Scientist: The target is a PEGA domain-containing protein from Flavobacteriaceae, possibly just one domain of it: MKKILLLLCLFPFLMANQCNDDDDNGQVNCTQEARAGLNVTVHDAVTHAVLTESVTVVATEGTYIETLELIPGSDIFSGAWERQGSYVLTVSKEGYQTYTSETIVVTADVCHVIPQNVMVQLVPQ

The starting nanobody, numbered sequentially like the target, is: QVQLQESGGGLVQPGGSLRLSCAASGTILSISIVGWYRQAPGKERELVASISFDGSTHYAESVEGRFTISRDNVKNTLYLQMNSLKPEDTAMYYCRDYPRKSWGQGTQVTVSS

Predicted complex (target, then binder):
């Protein structure tokens, strides 16, 4: 009555367990540089001027909090280095309304995170 | 864990030269974004030079033309060649690995007559 059904359910579990042992997809010719999952530029929403001076860019995912750093020689605030996640950005500067993003999802291929390039416009107060 | 160890600082006369080294473990400097910062007494830490994973470099205006950043892939070591040193170059010099948010302990450079 019930015994035949239980036997059929166990076979799929045995096949799944064997597949776990064959996960040898350690590929391959990945470059070894660290990539930033989040790359953020900040502009004045009215003048379109690039803003870097005294700008704070914070990424959060649950209890994870990271202040993104301005990359030397660039206008880009970068972070989430090789970290997948679902982030909310908070961007602030004195004299501007604080910006909060929608969720930004950082995924990865087999080697690296897939960079998310985000342009933020801050509205003057 | 990333460890960065600076060396090569010292006392030098104006116009002199020094080469700073930063030996690293737990990270591969040749494929990272890395740089040198300095902090003089009573001042904030400031960027001196950086080198990106593709070899692109950036220099603070105050040192451009006098300082050269480079790295040795075999030794996993970052260098700062400092020429034509001036008293205002006196500071503690720190190595930084940006992706790992790591600092070294610093090496003192003193330029005085």
């Amino acid at each position: 009555m019930k015994k035949i059904l239980l036997l059929l359910c166990l076979f799929p579990f045995l096949m799944a367990n064997q597949c776990n042992d064959d996960d040898d997809n350690g590929q391959v010719n990945c470059t070894q540089e660290a990539r930033a999952g989040l790359n953020v530029t900040v502009h004045d929403a009215v003048t379109h001027a690039v803003l870097t001076e005294s700008v704070t860019v914070v990424a959060t995912e649950g209890t994870y909090i990271e202040t993104l750093e301005l990359i030397p020689g660039s206008d880009i605030f970068s972070g989430a280095w090789e970290r997948q996640g679902s982030y909310v950005l908070t961007v602030s500067k004195e004299g501007y309304q604080t910006y909060t993003s929608e969720t930004i999802v950082v995924t990865a291929d087999v080697c690296h995170v897939i960079p998310q390039n985000v342009m933020v416009q801050l509205v003057p107060q | 864990q990333v460890q960065l160890q600076e060396s090569g600082g010292g006392l030098v006369q104006p116009g002199g030269s020094l080469r700073l080294s930063c030996a690293a473990s737990g990270t591969i400097l040749s494929i990272s974004i890395v740089g040198w910062y300095r902090q003089a007494p009573g001042k904030e830490r400031e960027l001196v030079a950086s080198i990106s994973f593709d070899g692109s470099t950036h220099y603070a205006e105050s040192v451009e033309g006098r300082f050269t950043i480079s790295r040795d892939n075999v030794k996993n070591t970052l260098y700062l060649q400092m020429n034509s040193l001036k008293p205002e170059d006196t500071a503690m010099y720190y190595c930084r690995d940006y992706p790992r948010k790591s600092w070294g302990q610093g090496t003192q450079v003193t330029v005085s007559s």

Colleague: All structures and binding outcomes here come from computation, and none from measurement.

Scientist: What does p.Pro99Val do in the binder's CDR3?

Colleague: Predicted affinity is higher, and this variant becomes the current lead. Valine rests against the target's Ala34 and Trp81, as proline did. Elsewhere, binder Ile31 gains a backbone-to-backbone hydrogen bond with target Ala34, and binder Lys101 gains a hydrogen bond to the backbone of target Thr67. Removing proline's ring may let the loop settle while keeping a compact hydrophobic contact.

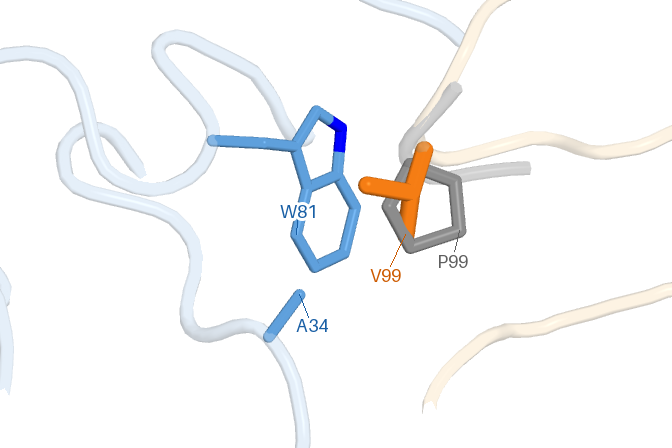
The p.Pro99Val edit beside Ala34 and Trp81, with the old side chain gray, the new one orange and target residues blue. These views use one predicted model apiece and draw its polar contacts as dashes; only those that persist from model to model count as bonds in the text.

Scientist: What about adding p.Ile31Gly, p.Val34Met and p.His58Tyr together?

Colleague: The modelled interaction gets stronger, so all three carry forward into the current lead. In CDR1, Gly31 gives up isoleucine's packing on target Gln32 and Glu33 but keeps the backbone bond to Ala34. Binder position 34 has no steady target contact before or after. In CDR2, Tyr58 covers target Pro72 and Gly73 as histidine did. Its larger ring may suit that surface, but no single edit can take the credit.

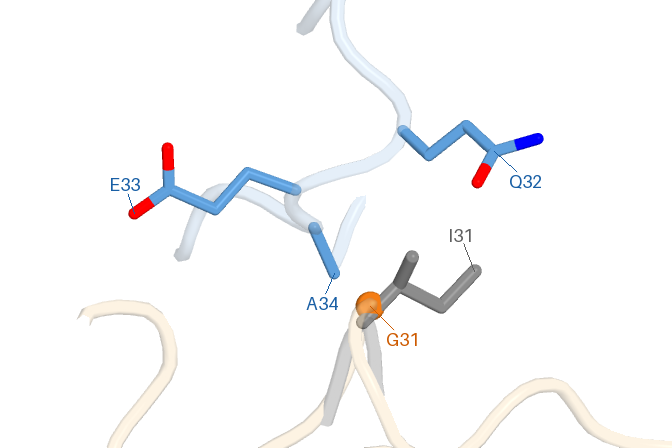
The p.Ile31Gly edit near target Gln32, Glu33 and Ala34.

Scientist: How does p.Val99Leu compare with that lead?

Colleague: It ranks far worse, and no reliable bound arrangement emerges. Leucine is hydrophobic too, but it reaches farther and branches later than valine. I infer that the space by target Ala34 and Trp81 is selective about shape.

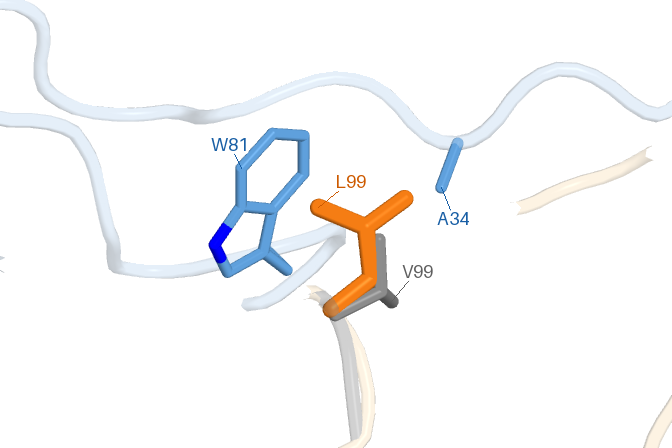
The p.Val99Leu edit overlaid on the earlier pose, with target Ala34 and Trp81.

Scientist: Take p.Gly31Leu, p.Tyr58Leu and p.Arg96Tyr as a set.

Colleague: They are predicted to destabilize the complex greatly, leaving its geometry uncertain. Binder Arg96 in CDR3 formed a salt bridge with target Glu69, which neutral tyrosine cannot replace. The variant also removes the ring over target Pro72 and Gly73 and adds bulk beside the backbone bond to Ala34. Any of these could contribute.

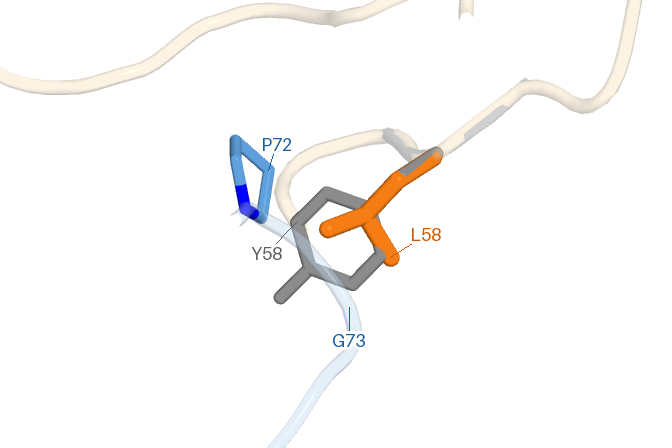
The p.Tyr58Leu edit placed on the earlier pose, near target Pro72 and Gly73.

Scientist: And the combination of p.Ser50Thr, p.Tyr58Phe and p.Tyr98Ser?

Colleague: Predicted affinity is lower. Thr50 in CDR2 still meets target Pro72, and Phe58 still covers Pro72 and Gly73. In CDR3, however, Ser98 loses tyrosine's packing on Pro72 and only grazes target Glu69 and Trp81. Aromatic rings often stack well on proline, so that loss is a plausible cause, though it isn't isolated.

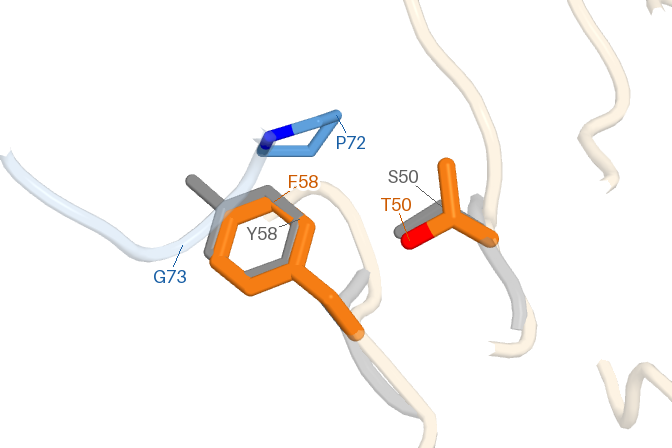
The p.Tyr58Phe and p.Ser50Thr edits beside target Pro72 and Gly73.

Scientist: What happens with p.Tyr58Arg alone?

Colleague: The modelled interaction gets much weaker. Arginine keeps the contact with target Gly73 but loses Pro72. A flexible, charged chain seems a poor substitute for a flat ring against that proline.

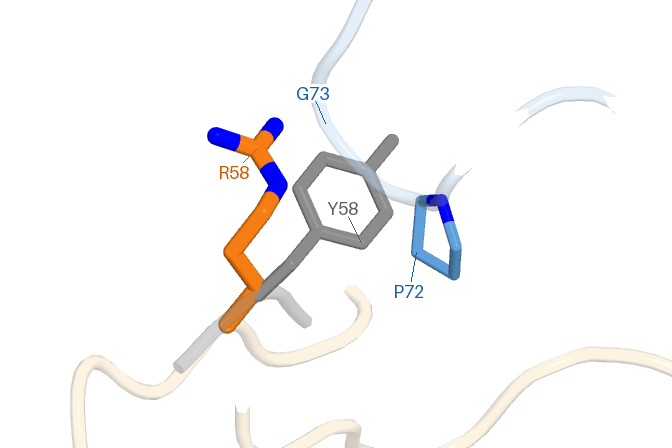
The p.Tyr58Arg edit with target Pro72 and Gly73.

Scientist: Over in CDR1, what does p.Ile28Asn do?

Colleague: The predicted effect is neutral, and the current lead stays. Both side chains only brush target Gln32, so this position probably lies too near the edge for the change in polarity to matter.

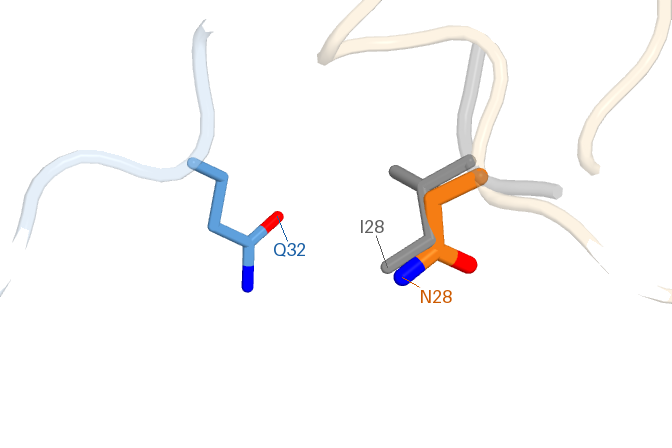
The p.Ile28Asn edit near target Gln32.

Scientist: Suppose we pair p.Ser50Asn with p.Tyr58Ser.

Colleague: That pair ranks far worse. Asn50 retains serine's contact with target Pro72, but Ser58 no longer holds any part of the target steadily. Uncovering Pro72 and Gly73 is a likely cost, although asparagine may add its own.

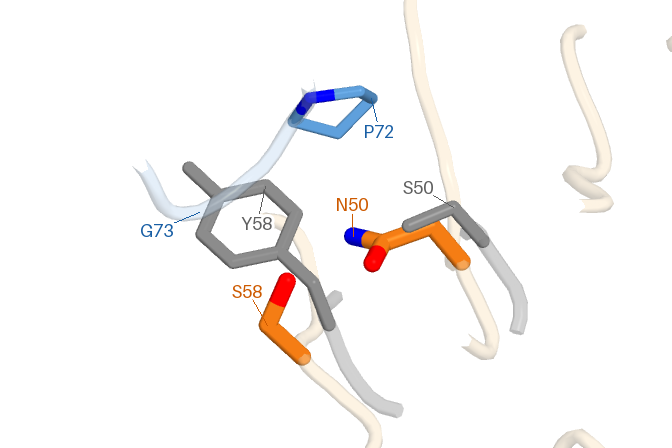
The p.Ser50Asn and p.Tyr58Ser edits by target Pro72 and Gly73.

Scientist: And p.Gly31Met with p.Ser50Asn?

Colleague: The predicted effect is strongly negative, with no trustworthy placement of the binder. Methionine adds a long chain where glycine bonded to the backbone of target Ala34, and asparagine adds polar bulk by target Pro72. Both variants carrying Asn50 fare badly, which casts suspicion on it, but each has another edit.

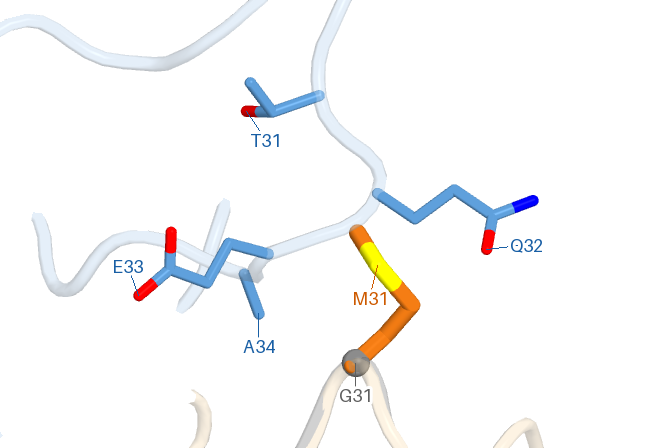
The p.Gly31Met edit superimposed on the earlier pose, with target Thr31, Gln32, Glu33 and Ala34.

Scientist: How do p.Gly31Tyr and p.Phe53Trp fare together?

Colleague: Predicted affinity is about the same, so neither is kept. Tyr31 preserves the backbone bond to target Ala34 and adds packing on Gln32. In CDR2, the lead's Phe53 lies against target Glu33, Ala34 and Trp81, whereas Trp53 keeps only Glu33. A gain and a loss may cancel, and position 31 evidently can hold a large side chain.

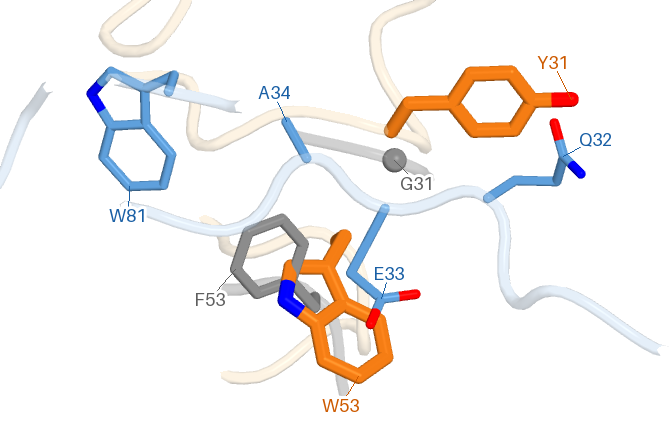
The p.Gly31Tyr and p.Phe53Trp edits among target Gln32, Glu33, Ala34 and Trp81.

Scientist: What is the outcome for p.Tyr98Lys?

Colleague: This edit is predicted to destabilize the complex severely, and the binder finds no convincing position. A positive charge might seem suited to nearby target Glu69, but it replaces the ring that lay against Pro72. That packing appears to be worth more than the charge.

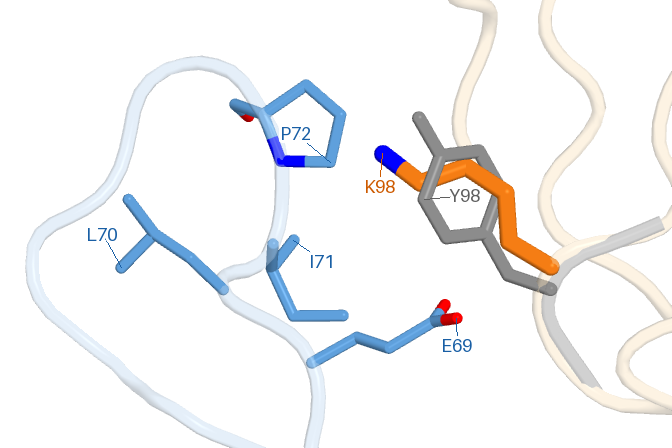
The p.Tyr98Lys edit laid over the earlier pose, with target Glu69, Leu70, Ile71 and Pro72.

Scientist: Back at binder position 99, what about p.Val99Phe?

Colleague: Predicted affinity is far lower, and the binding geometry is unresolved. Phenylalanine could in principle stack on target Trp81, but it is much larger than valine. Together with the leucine result, this suggests limited room between target Ala34 and Trp81.

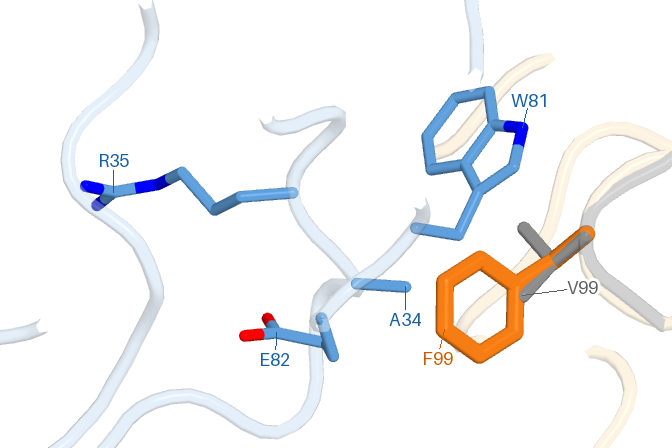
The p.Val99Phe edit on the earlier pose, with target Ala34, Arg35, Trp81 and Glu82.

Scientist: Consider p.Ser50Ile, p.Phe53Lys and p.Val99Leu together.

Colleague: The variant ranks much worse and yields no dependable complex. Leu99 did that alone, so it could suffice here. We therefore learn little about a bulkier Ile50 by target Pro72, or about Lys53 replacing the ring on target Glu33, Ala34 and Trp81, except that they don't rescue it.

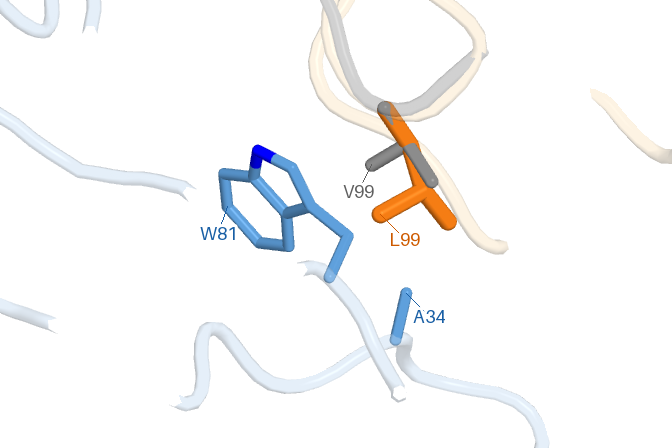
The p.Val99Leu edit from this variant, overlaid on the earlier pose beside target Ala34 and Trp81.

Scientist: What does p.Tyr98Arg give?

Colleague: Its predicted effect is heavily negative, again without a credible bound arrangement. Arginine has a flat end group, yet it does not stand in for tyrosine on target Pro72. With binder Arg96 already paired to target Glu69, another positive charge may have little to offer.

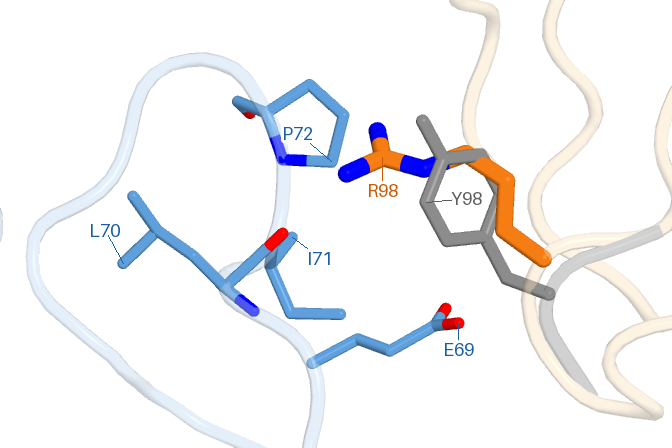
The p.Tyr98Arg edit set on the earlier pose, near target Glu69, Leu70, Ile71 and Pro72.

Scientist: How about p.Gly31Gln, p.Ile33Tyr and p.Val99Ile?

Colleague: The modelled interaction becomes far weaker. Gln31 packs against target Gln32 and hydrogen-bonds to it, but the backbone bond to Ala34 disappears. In CDR1, Tyr33 keeps isoleucine's contact with target Ile71 while trading Trp81 for Pro72. Ile99 still meets target Ala34 and Trp81. The combined bulk may displace CDR1, though I can't assign that to one edit.

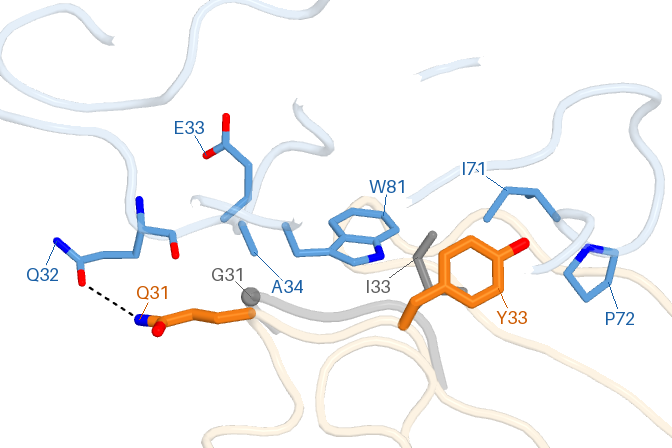
The p.Gly31Gln and p.Ile33Tyr edits with target Gln32, Glu33, Ala34, Ile71, Pro72 and Trp81.

Scientist: And p.Gly31Ser by itself?

Colleague: It ranks about level with the current lead, which keeps glycine. Serine adds packing on target Gln32 and preserves the backbone bond to Ala34. As with tyrosine, the extra contact brings no evident benefit, suggesting that the backbone does the main work here.

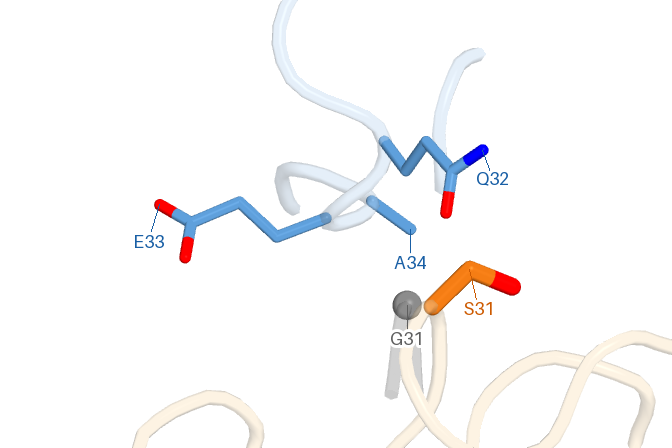
The p.Gly31Ser edit beside target Gln32, Glu33 and Ala34.

Scientist: What follows from p.Ile28His, p.Tyr98Met and p.Lys101His?

Colleague: Predicted affinity drops sharply, and the binder's placement is uncertain. Position 28 only skimmed target Gln32, so the CDR3 edits are likelier causes. Methionine removes the ring from target Pro72, while histidine, shorter and mostly neutral, is unlikely to maintain Lys101's packing and salt bridge with target Glu66.

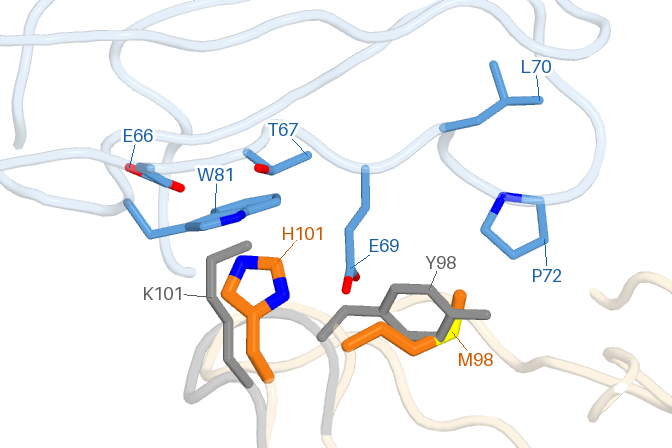
The p.Lys101His and p.Tyr98Met edits overlaid on the earlier pose, with target Glu66, Thr67, Glu69, Leu70, Pro72 and Trp81.

Scientist: Now p.Ser30Tyr with p.Ser50Lys?

Colleague: Together they are predicted to destabilize the complex greatly, and no clear binding mode appears. Ser30 in CDR1 made only glancing contact with target Gln32, while Ser50 sat against Pro72. A long, charged lysine may fit poorly beside that proline, but the bulky tyrosine could also interfere.

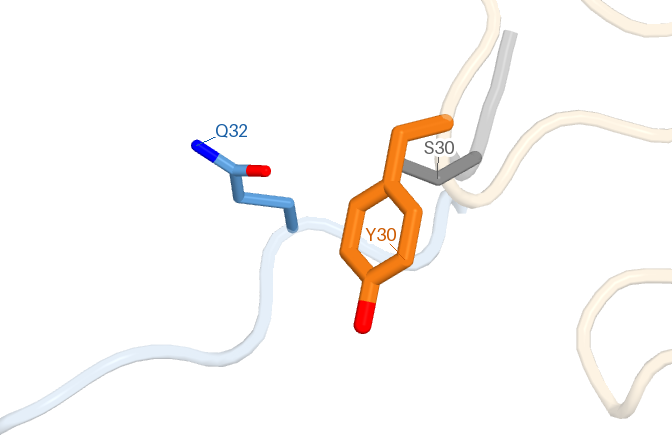
The p.Ser30Tyr edit placed on the earlier pose, near target Gln32.

Scientist: What about p.Ile33Leu with p.Phe53Trp?

Colleague: The modelled interaction gets stronger, and this variant becomes the current lead. Leu33 keeps target Ile71 but lets go of Trp81. Trp53 gives up target Ala34 and Trp81, keeps its packing on Glu33 and adds a hydrogen bond to it, something phenylalanine's ring cannot do. Binder Tyr98 also gains packing on target Glu69. These gains may outweigh the losses, but Trp53 brought no net improvement alongside Tyr31, so the credit stays with the pair.

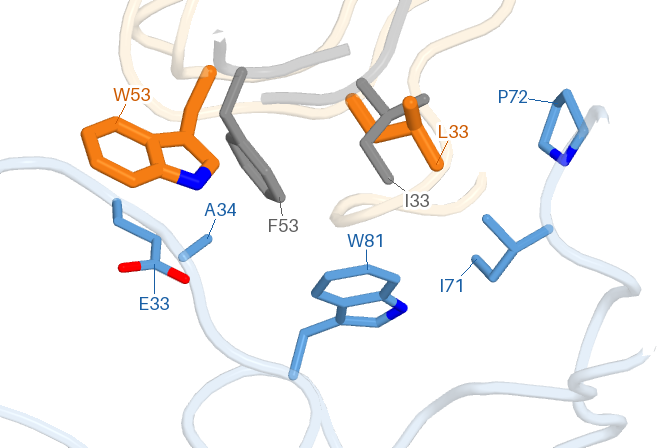
The p.Phe53Trp and p.Ile33Leu edits with target Glu33, Ala34, Ile71, Pro72 and Trp81.

Scientist: Which design is best overall?

Colleague: That last variant, which ranks far better than the start and has a confidently predicted interface. It carries p.Ile31Gly, p.Ile33Leu, p.Val34Met, p.Phe53Trp, p.His58Tyr and p.Pro99Val, giving: QVQLQESGGGLVQPGGSLRLSCAASGTILSGSLMGWYRQAPGKERELVASISWDGSTYYAESVEGRFTISRDNVKNTLYLQMNSLKPEDTAMYYCRDYVRKSWGQGTQVTVSS

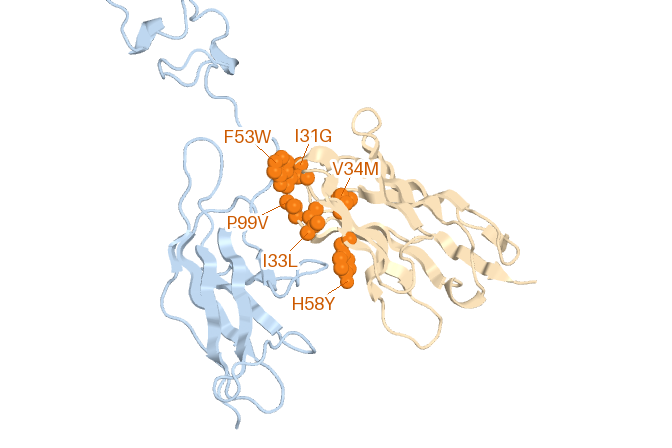
The whole final complex, with the target pale blue, the binder pale orange and side chains that differ from the start as orange spheres.

Scientist: So what does this target want from a binder?

Colleague: The predictions favor surrounding target Pro72 with the binder's aromatic Tyr58 and Tyr98, alongside small Ser50 and framework Leu47. They favor compact Val99 against target Ala34 and Trp81, and the pairing of aliphatic Leu33 on target Ile71 with Trp53 packed and hydrogen-bonded to target Glu33.

The best design also meets the target's acidic patch with positive charges. Binder Arg96 forms a salt bridge with Glu69, while Lys101 bridges to both Glu66 and Glu69 and bonds to the Thr67 backbone. Neither was edited alone, so their individual worth is uncertain. In CDR1, binder Ser30 hydrogen-bonds to target Gln32, and position 31 accepts varied side chains in variants that keep its backbone bond to target Ala34.

The predictions argue most clearly against leucine or phenylalanine at binder position 99, and against exchanging the rings at 58 or 98 for positively charged chains. Enlarging Ser50 also looks risky, although that evidence comes only from combined edits.